Side-chain replacements in a nanobody against RelE

The target was the addiction module toxin RelE from Candidatus Saccharibacteria.

Target sequence: MLSFEQTPEFKKDLKALSKRWRSLESDIASAEAALRVIYSGEEEIYRQFFALNRATVITKTETAEAVKMRLDCKSIGNDKKTRLVFVAVKTEGTIRFVELYAKNQKPREDTKRIKKYLE

Starting nanobody, numbered sequentially along the chain: DVQLVESGGGLVQPGGSLRLSCAASGFPFGFAVMGWFRQAPGKEREFIGAILDAFDLTFYAVSEKGRFTISRDNSKNTLYLQMNSLRPEDTAVYYCAAYGISRSTSKFVDYWGQGTLVTVSS

Modelled complex:
């Protein structure tokens, strides 16, 4: 059974971005539903999802993987794309949301945050 | 309250086709991940495929690739399963499934439909 957690840094990201892009909370809920299926233990779904280049495994350990995925924000259409960064801890059955950012505001994820929550 | 109601099952000859429908109500349809499962007599419930709304993508179990097509009509809140070239081993109860309706702790599927029986026989 998967559980979802939001880090304090992620909660700040979500709050800040939601002031301008009101659909983001719904977009995150939709992403959670999708991640439940992707990480359900159905290996073919997992493989097909990562083959689509909408998500990248940034780094992984024996027990966890850090993933960056594209999240289409419905309130801003297709012109601006947000990125959702999470750590999936497979031994716990937990997906930990670490970062949310708009690609036009920063080019890539915060690797220090990822290292903090990967361990 | 959430309802998933399957329809379109029945008796069909080998080589035939059926289209199953799953009418969904009680939740924002574009919020859920929707899918199809089946359970043949004496077998475990088996994944057929799913639509991931966040990505407008459809995934299928490898064994069903090419014969079955999943689609949805958001204006009618309805999920479809088109089944072609049916074989006796496709005989099963077919279930519609929805994920992500309840935030609280659903492990895999939040809601199941009642199922619709498909029998493939000469």
């Amino acid at each position: 059974m998967l559980s979802f957690e939001q880090t304090p840094e992620f909660k700040k990201d979500l709050k800040a971005l939601s002031k301008r892009w009101r659909s983001l909370e719904s977009d995150i809920a939709s992403a959670e539903a999708a991640l439940r299926v992707i990480y359900s233990g159905e290996e073919e779904i997992y493989r097909q999802f990562f083959a689509l280049n909408r998500a990248t495994v940034i780094t992984k350990t024996e027990t966890a993987e850090a993933v960056k995925m594209r999240l289409d924000c419905k309130s801003i259409g297709n012109d601006k794309k947000t990125r959702l960064v999470f750590v999936a801890v497979k031994t716990e059955g937990t997906i930990r949301f670490v970062e949310l950012y708009a690609k036009n505001q920063k080019p890539r994820e915060d690797t220090k945050r990822i290292k903090k929550y990967l361990e | 309250d959430v309802q998933l109601v399957e329809s379109g099952g029945g008796l069909v000859q080998p080589g035939g086709s059926l289209r199953l429908s799953c009418a969904a109500s009680g939740f924002p349809f574009g919020f859920a991940v929707m899918g199809w499962f089946r359970q043949a007599p004496g077998k475990e419930r088996e994944f057929i495929g799913a639509i991931l709304d966040a990505f407008d993508l459809t995934f299928y179990a490898v064994s069903e690739k090419g014969r079955f097509t999943i689609s949805r009509d958001n204006s009618k809140n309805t999920l479809y399963l088109q089944m072609n070239s049916l074989r006796p081993e496709d005989t099963a109860v077919y279930y519609c499934a929805a994920y992500g309706i309840s935030r609280s702790t659903s492990k895999f599927v939040d809601y199941w439909g009642q199922g619709t029986l498909v029998t493939v026989s000469s």

All structures and effects on binding described here were inferred by computation, and none was measured.

1. The first variant combined L52P+F55I+F59R in the binder's CDR2 and was less likely to bind, by the model, than the starting design, which remained the baseline. Neither could be placed reliably on the target, so no contact explained the loss, and no single replacement could be blamed.

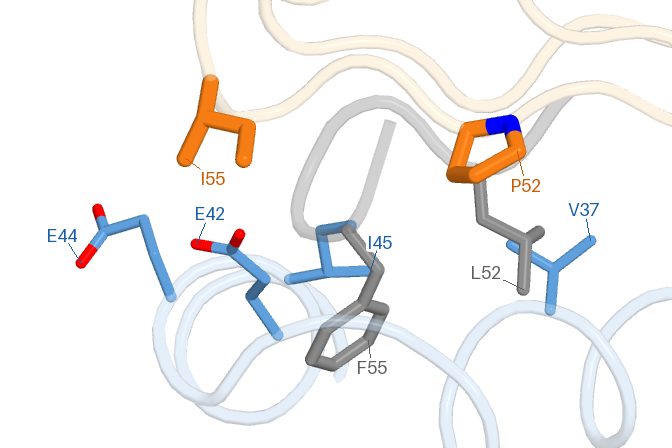
F55I and L52P near target V37, E42, E44 and I45, with the old binder laid onto the new pose, old side chains in gray, new ones in orange and target residues in blue. These views use one predicted model apiece and draw its polar contacts as dashes; the description keeps to bonds found in a majority of the models.

2. With L52P alone, the predicted likelihood of binding was about the same, and the baseline stood. Proline restricts the backbone, but the binder's position was as uncertain with it as with leucine.

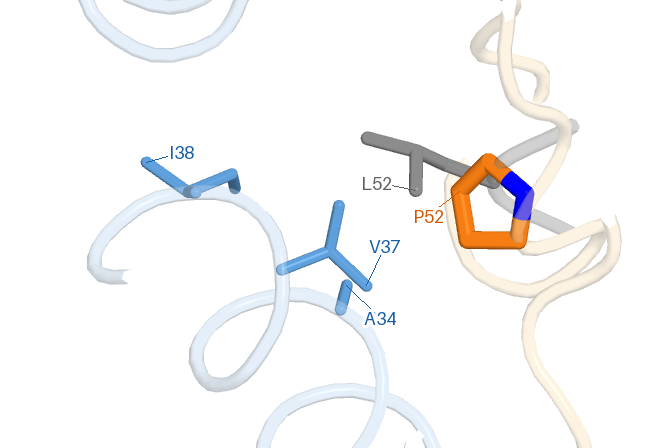
L52P with target A34, V37 and I38.

3. T105L, in CDR3, was expected to make neither a stronger nor a weaker binder and was not kept. Exchanging a small polar side chain for a larger hydrophobic one left the binding mode unresolved.

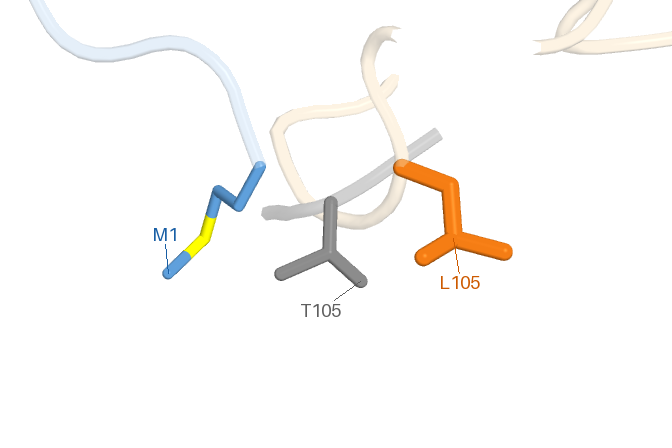
T105L near target M1, with the old binder laid onto the new pose.

4. Y99F removed a hydroxyl from CDR3 and left the variant about as likely to bind as the baseline, by the model. There were no trustworthy contacts to compare, and tyrosine stayed.

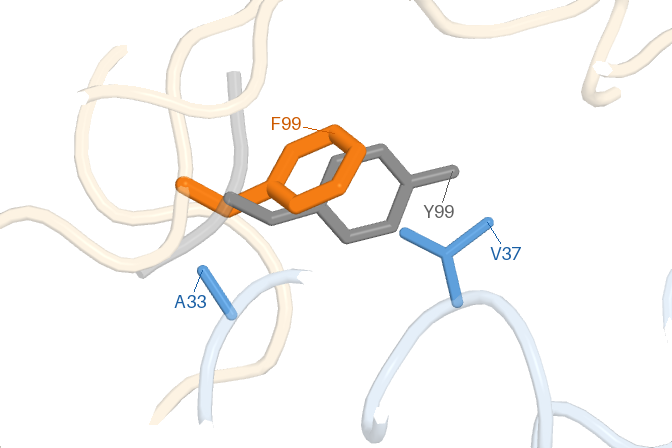
Y99F with target A33 and V37.

5. V33K, in CDR1, was expected to give a weaker binder and was dropped. A long, charged side chain may have suited this position less than compact valine, but neither design docked dependably enough to show why.

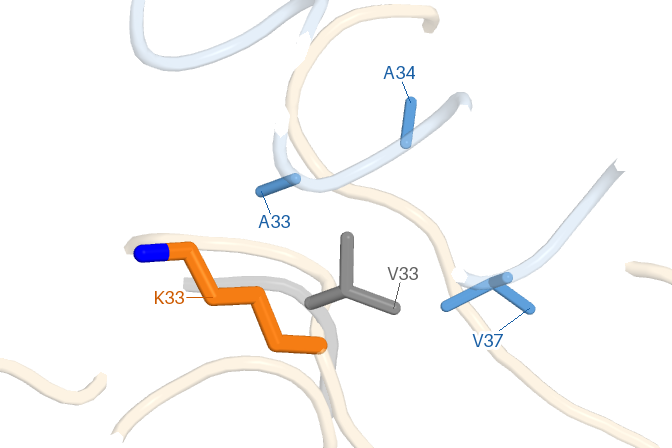
V33K with target A33, A34 and V37.

6. V33W+F55E+F59E made binding less likely, by the model, and was discarded. It added bulk to CDR1 and turned two aromatic CDR2 residues into acids. These effects could not be separated, and the binder's placement remained in doubt.

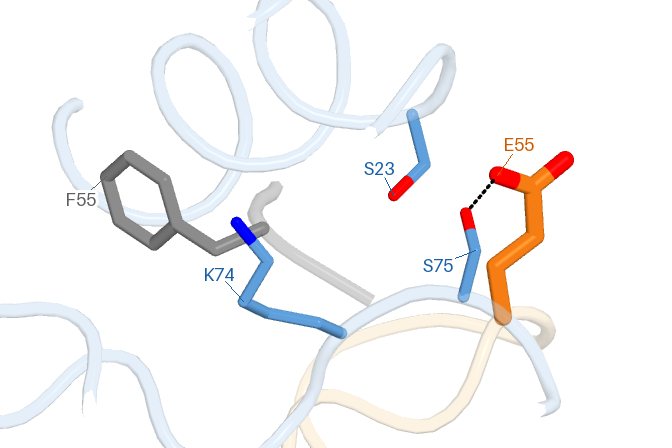
F55E near target S23, K74 and S75, with the old binder laid onto the new pose.

7. The CDR2 variant F55I+T58A+F59T was expected to be a weaker binder, so the baseline held. All three side chains became smaller, but without a settled complex the loss could not be traced to any of them.

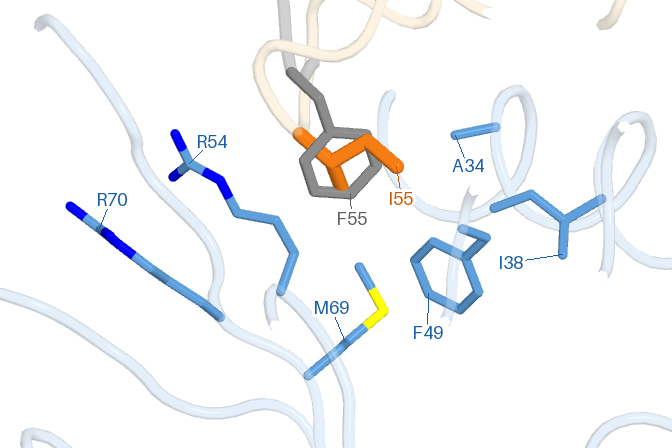
F55I with target A34, I38, F49, R54, M69 and R70.

8. V33I added one carbon to the CDR1 side chain and made the variant less likely to bind, by the model. No reliable contacts were available, although the result suggested that size mattered here even without a charge. Valine was retained.

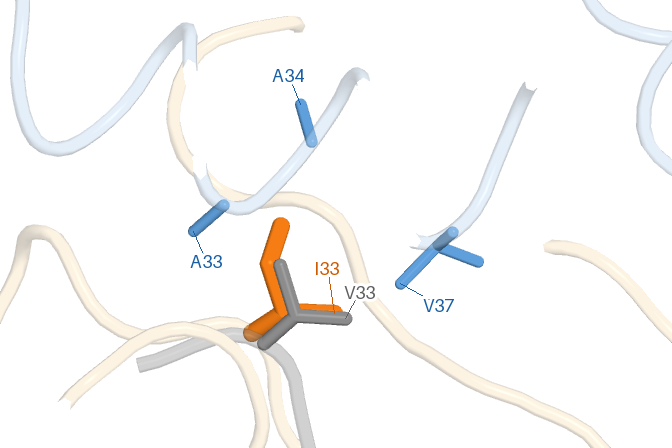
V33I with target A33, A34 and V37.

9. F59L, in CDR2, made the variant far more likely to bind, by the model, and it became the baseline. Where the phenylalanine design had no well-defined position, this one docked with binder L59 against target I45, on a helix. A smaller side chain that was still hydrophobic plausibly fitted there better than a rigid ring. Arginine, glutamate and threonine had appeared at this position only in losing combinations, which agreed with that reading without establishing it.

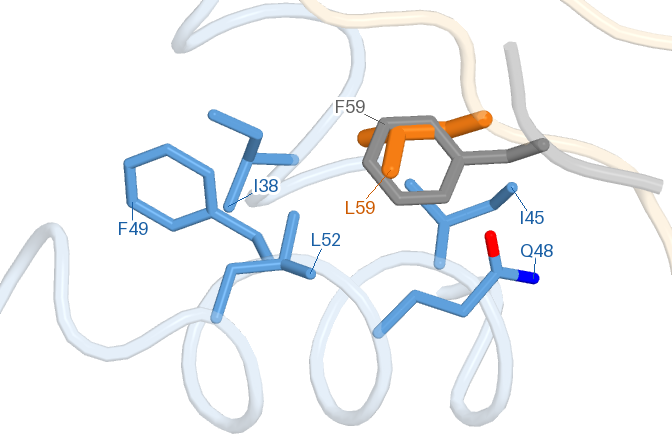
F59L with target I38, I45, Q48, F49 and L52.

10. V33I was made again, now alongside L59, and the modelled interface deteriorated sharply. Binder V33 had rested on target A33, whereas isoleucine reached target A33, A34 and V37. Elsewhere, the salt bridge from binder D110 to target R36 was lost. The extra bulk may have shifted the binder on this helix, so that touching more residues brought a poorer overall fit. The baseline kept valine.

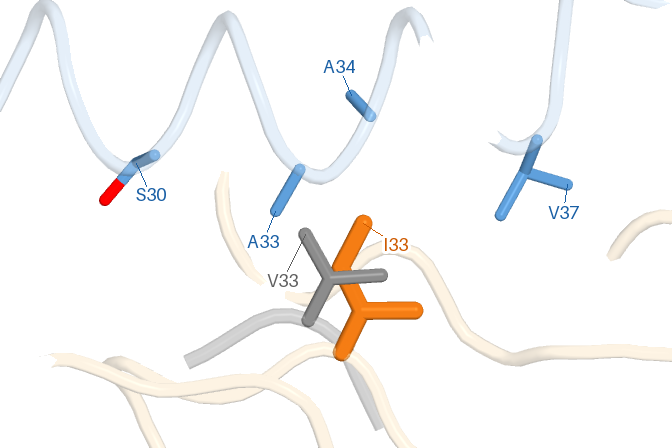
V33I with target S30, A33, A34 and V37.

11. With D56R+L57M+D110R, spanning CDR2 and CDR3, the modelled interface improved, and all three replacements entered the baseline. Binder D56 had made no consistent contact. R56 lay against target loop residues D72, N78 and D79, forming a salt bridge with D72 and a hydrogen bond to the backbone of G77. Binder M57 covered target F49, L52 and R54, as leucine had. R110 gave up the salt bridge to target R36 and found no steady partner.

Elsewhere, binder A54 gained contact with target A31, and binder F55 with target L35 and I38. Binder F55 lost its backbone hydrogen bond to target R54, and binder R103 its salt bridge to target E32. Reversing the charge beside an acidic loop was a plausible source of the gain, but this variant did not isolate it.

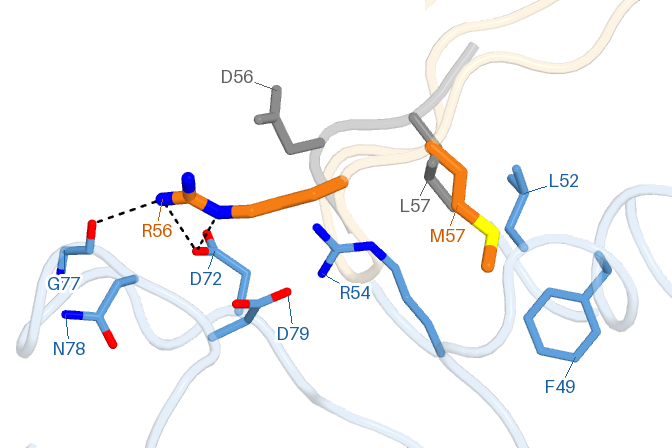
L57M and D56R with target F49, L52, R54, D72, G77, N78 and D79.

12. G100F, in CDR3, was expected to give a much stronger binder and was carried forward. Glycine had made no stable contact, and phenylalanine only grazed target A33. Binder I101 gained contact with target E32, while binder L52 lost contact with target V37. These small shifts did not explain so large a gain. Replacing a flexible glycine may have steadied the loop.

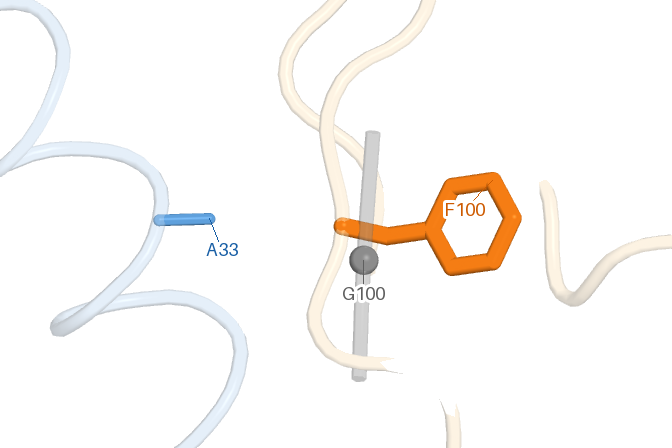
G100F with target A33.

13. I101Y, at the next CDR3 position, improved the modelled interface and joined the baseline. Isoleucine had touched target A29 and E32, and tyrosine kept only A29. However, binder Y99 now met target A33 and R36, and binder F108 met target E32. The benefit therefore seemed indirect, with the new ring perhaps arranging its aromatic neighbours against the helix.

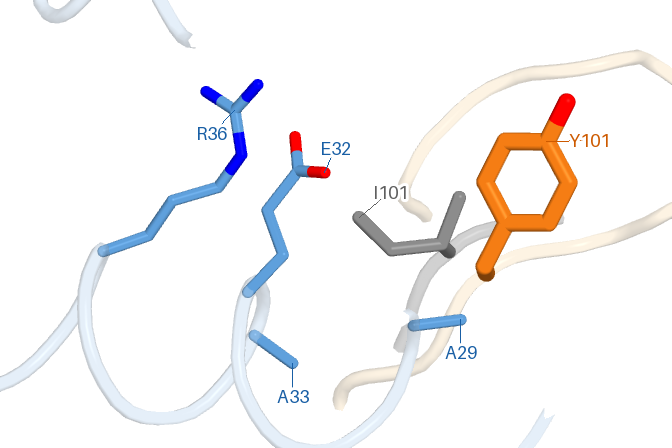
I101Y with target A29, E32, A33 and R36.

14. With R56N in CDR2, the modelled interface deteriorated, and arginine was retained. In the baseline, binder R56 contacted target D72 and D79, with a salt bridge to D72 and a hydrogen bond to the G77 backbone. Asparagine lost all of these and leaned on target R54 instead. Binder F55 gained contact with target F49 but lost its backbone hydrogen bond to target R54, which had re-formed in the baseline. The short, neutral amide probably lacked the reach and charge to engage the acidic loop.

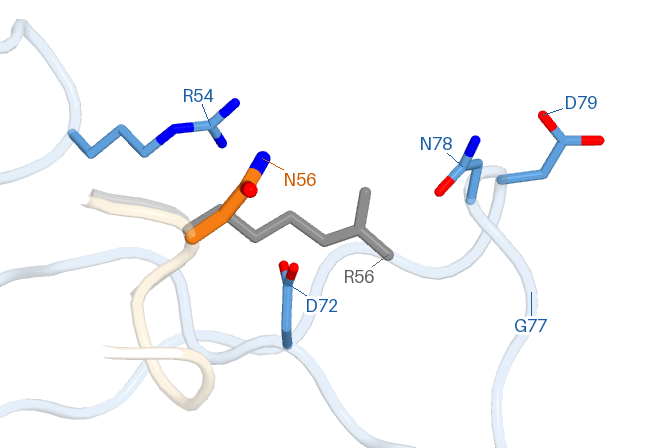
R56N with target R54, D72, G77, N78 and D79.

15. F31W, in CDR1, left the modelled interface about as good as before and was not adopted. Both rings lay against target S26, S30 and K74, and the backbone hydrogen bond to target S30 persisted. Tryptophan exchanged phenylalanine's packing against target D27 for a hydrogen bond to it, apparently an even trade.

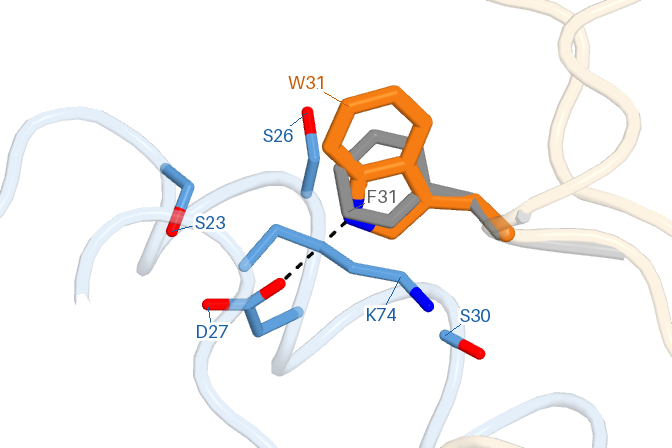
F31W with target S23, S26, D27, S30 and K74.

The best design overall was variant 13, which carried D56R+L57M+F59L+G100F+I101Y+D110R. It had a confidently predicted interface and was expected to be a far stronger binder than the starting nanobody.

Final sequence: DVQLVESGGGLVQPGGSLRLSCAASGFPFGFAVMGWFRQAPGKEREFIGAILDAFRMTLYAVSEKGRFTISRDNSKNTLYLQMNSLRPEDTAVYYCAAYFYSRSTSKFVRYWGQGTLVTVSS

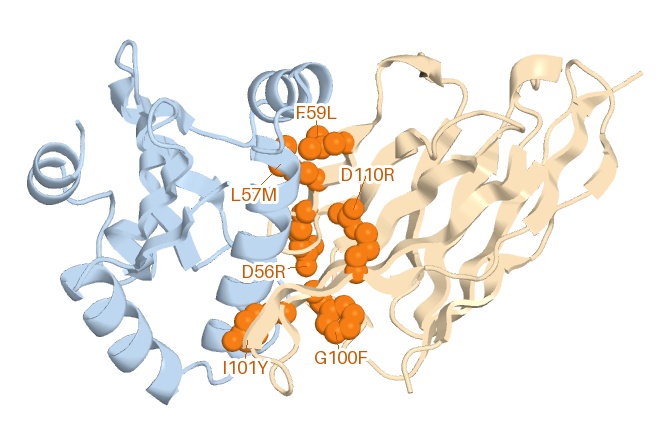
The whole final complex, with the target in pale blue, the binder in pale orange and side chains that differ from the start as orange spheres.

For this target, the predictions favored a CDR2 that supplied hydrophobic packing across the target's helices. Binder F55 sat among target A31, A34, L35, I38, M69 and L84, supported by binder L52 on target A34 and I38. Binder M57 covered target F49, L52 and R54. Binder position 59, facing target I45, Q48 and F49, did far better with leucine than with phenylalanine. The framework extended this patch, with binder F47 against target I45 and a backbone hydrogen bond from binder Y60 to target Q48.

At the target loop from D72 to D79, the predictions favored complementary charge. A long, positive side chain at binder position 56 paired with target D72, and binder D53 paired with target K74. Binder A54 added a hydrogen bond between its backbone and that of target D72.

Along the target helix from S26 to R36, they favored aromatic rings together with a compact valine at binder position 33, facing target A33 and A34. Binder position 31 accepted phenylalanine or tryptophan. In CDR3, Y99, Y101 and F108 lay on the helix and R103 hydrogen-bonded to target S26, while F100 was strongly preferred to glycine despite little direct contact.

The choices to avoid, by the model, were isoleucine or lysine at binder position 33, asparagine in place of R56, and a return to F59 or G100. Every combination that replaced binder F55 also fared worse, although that position was never changed alone.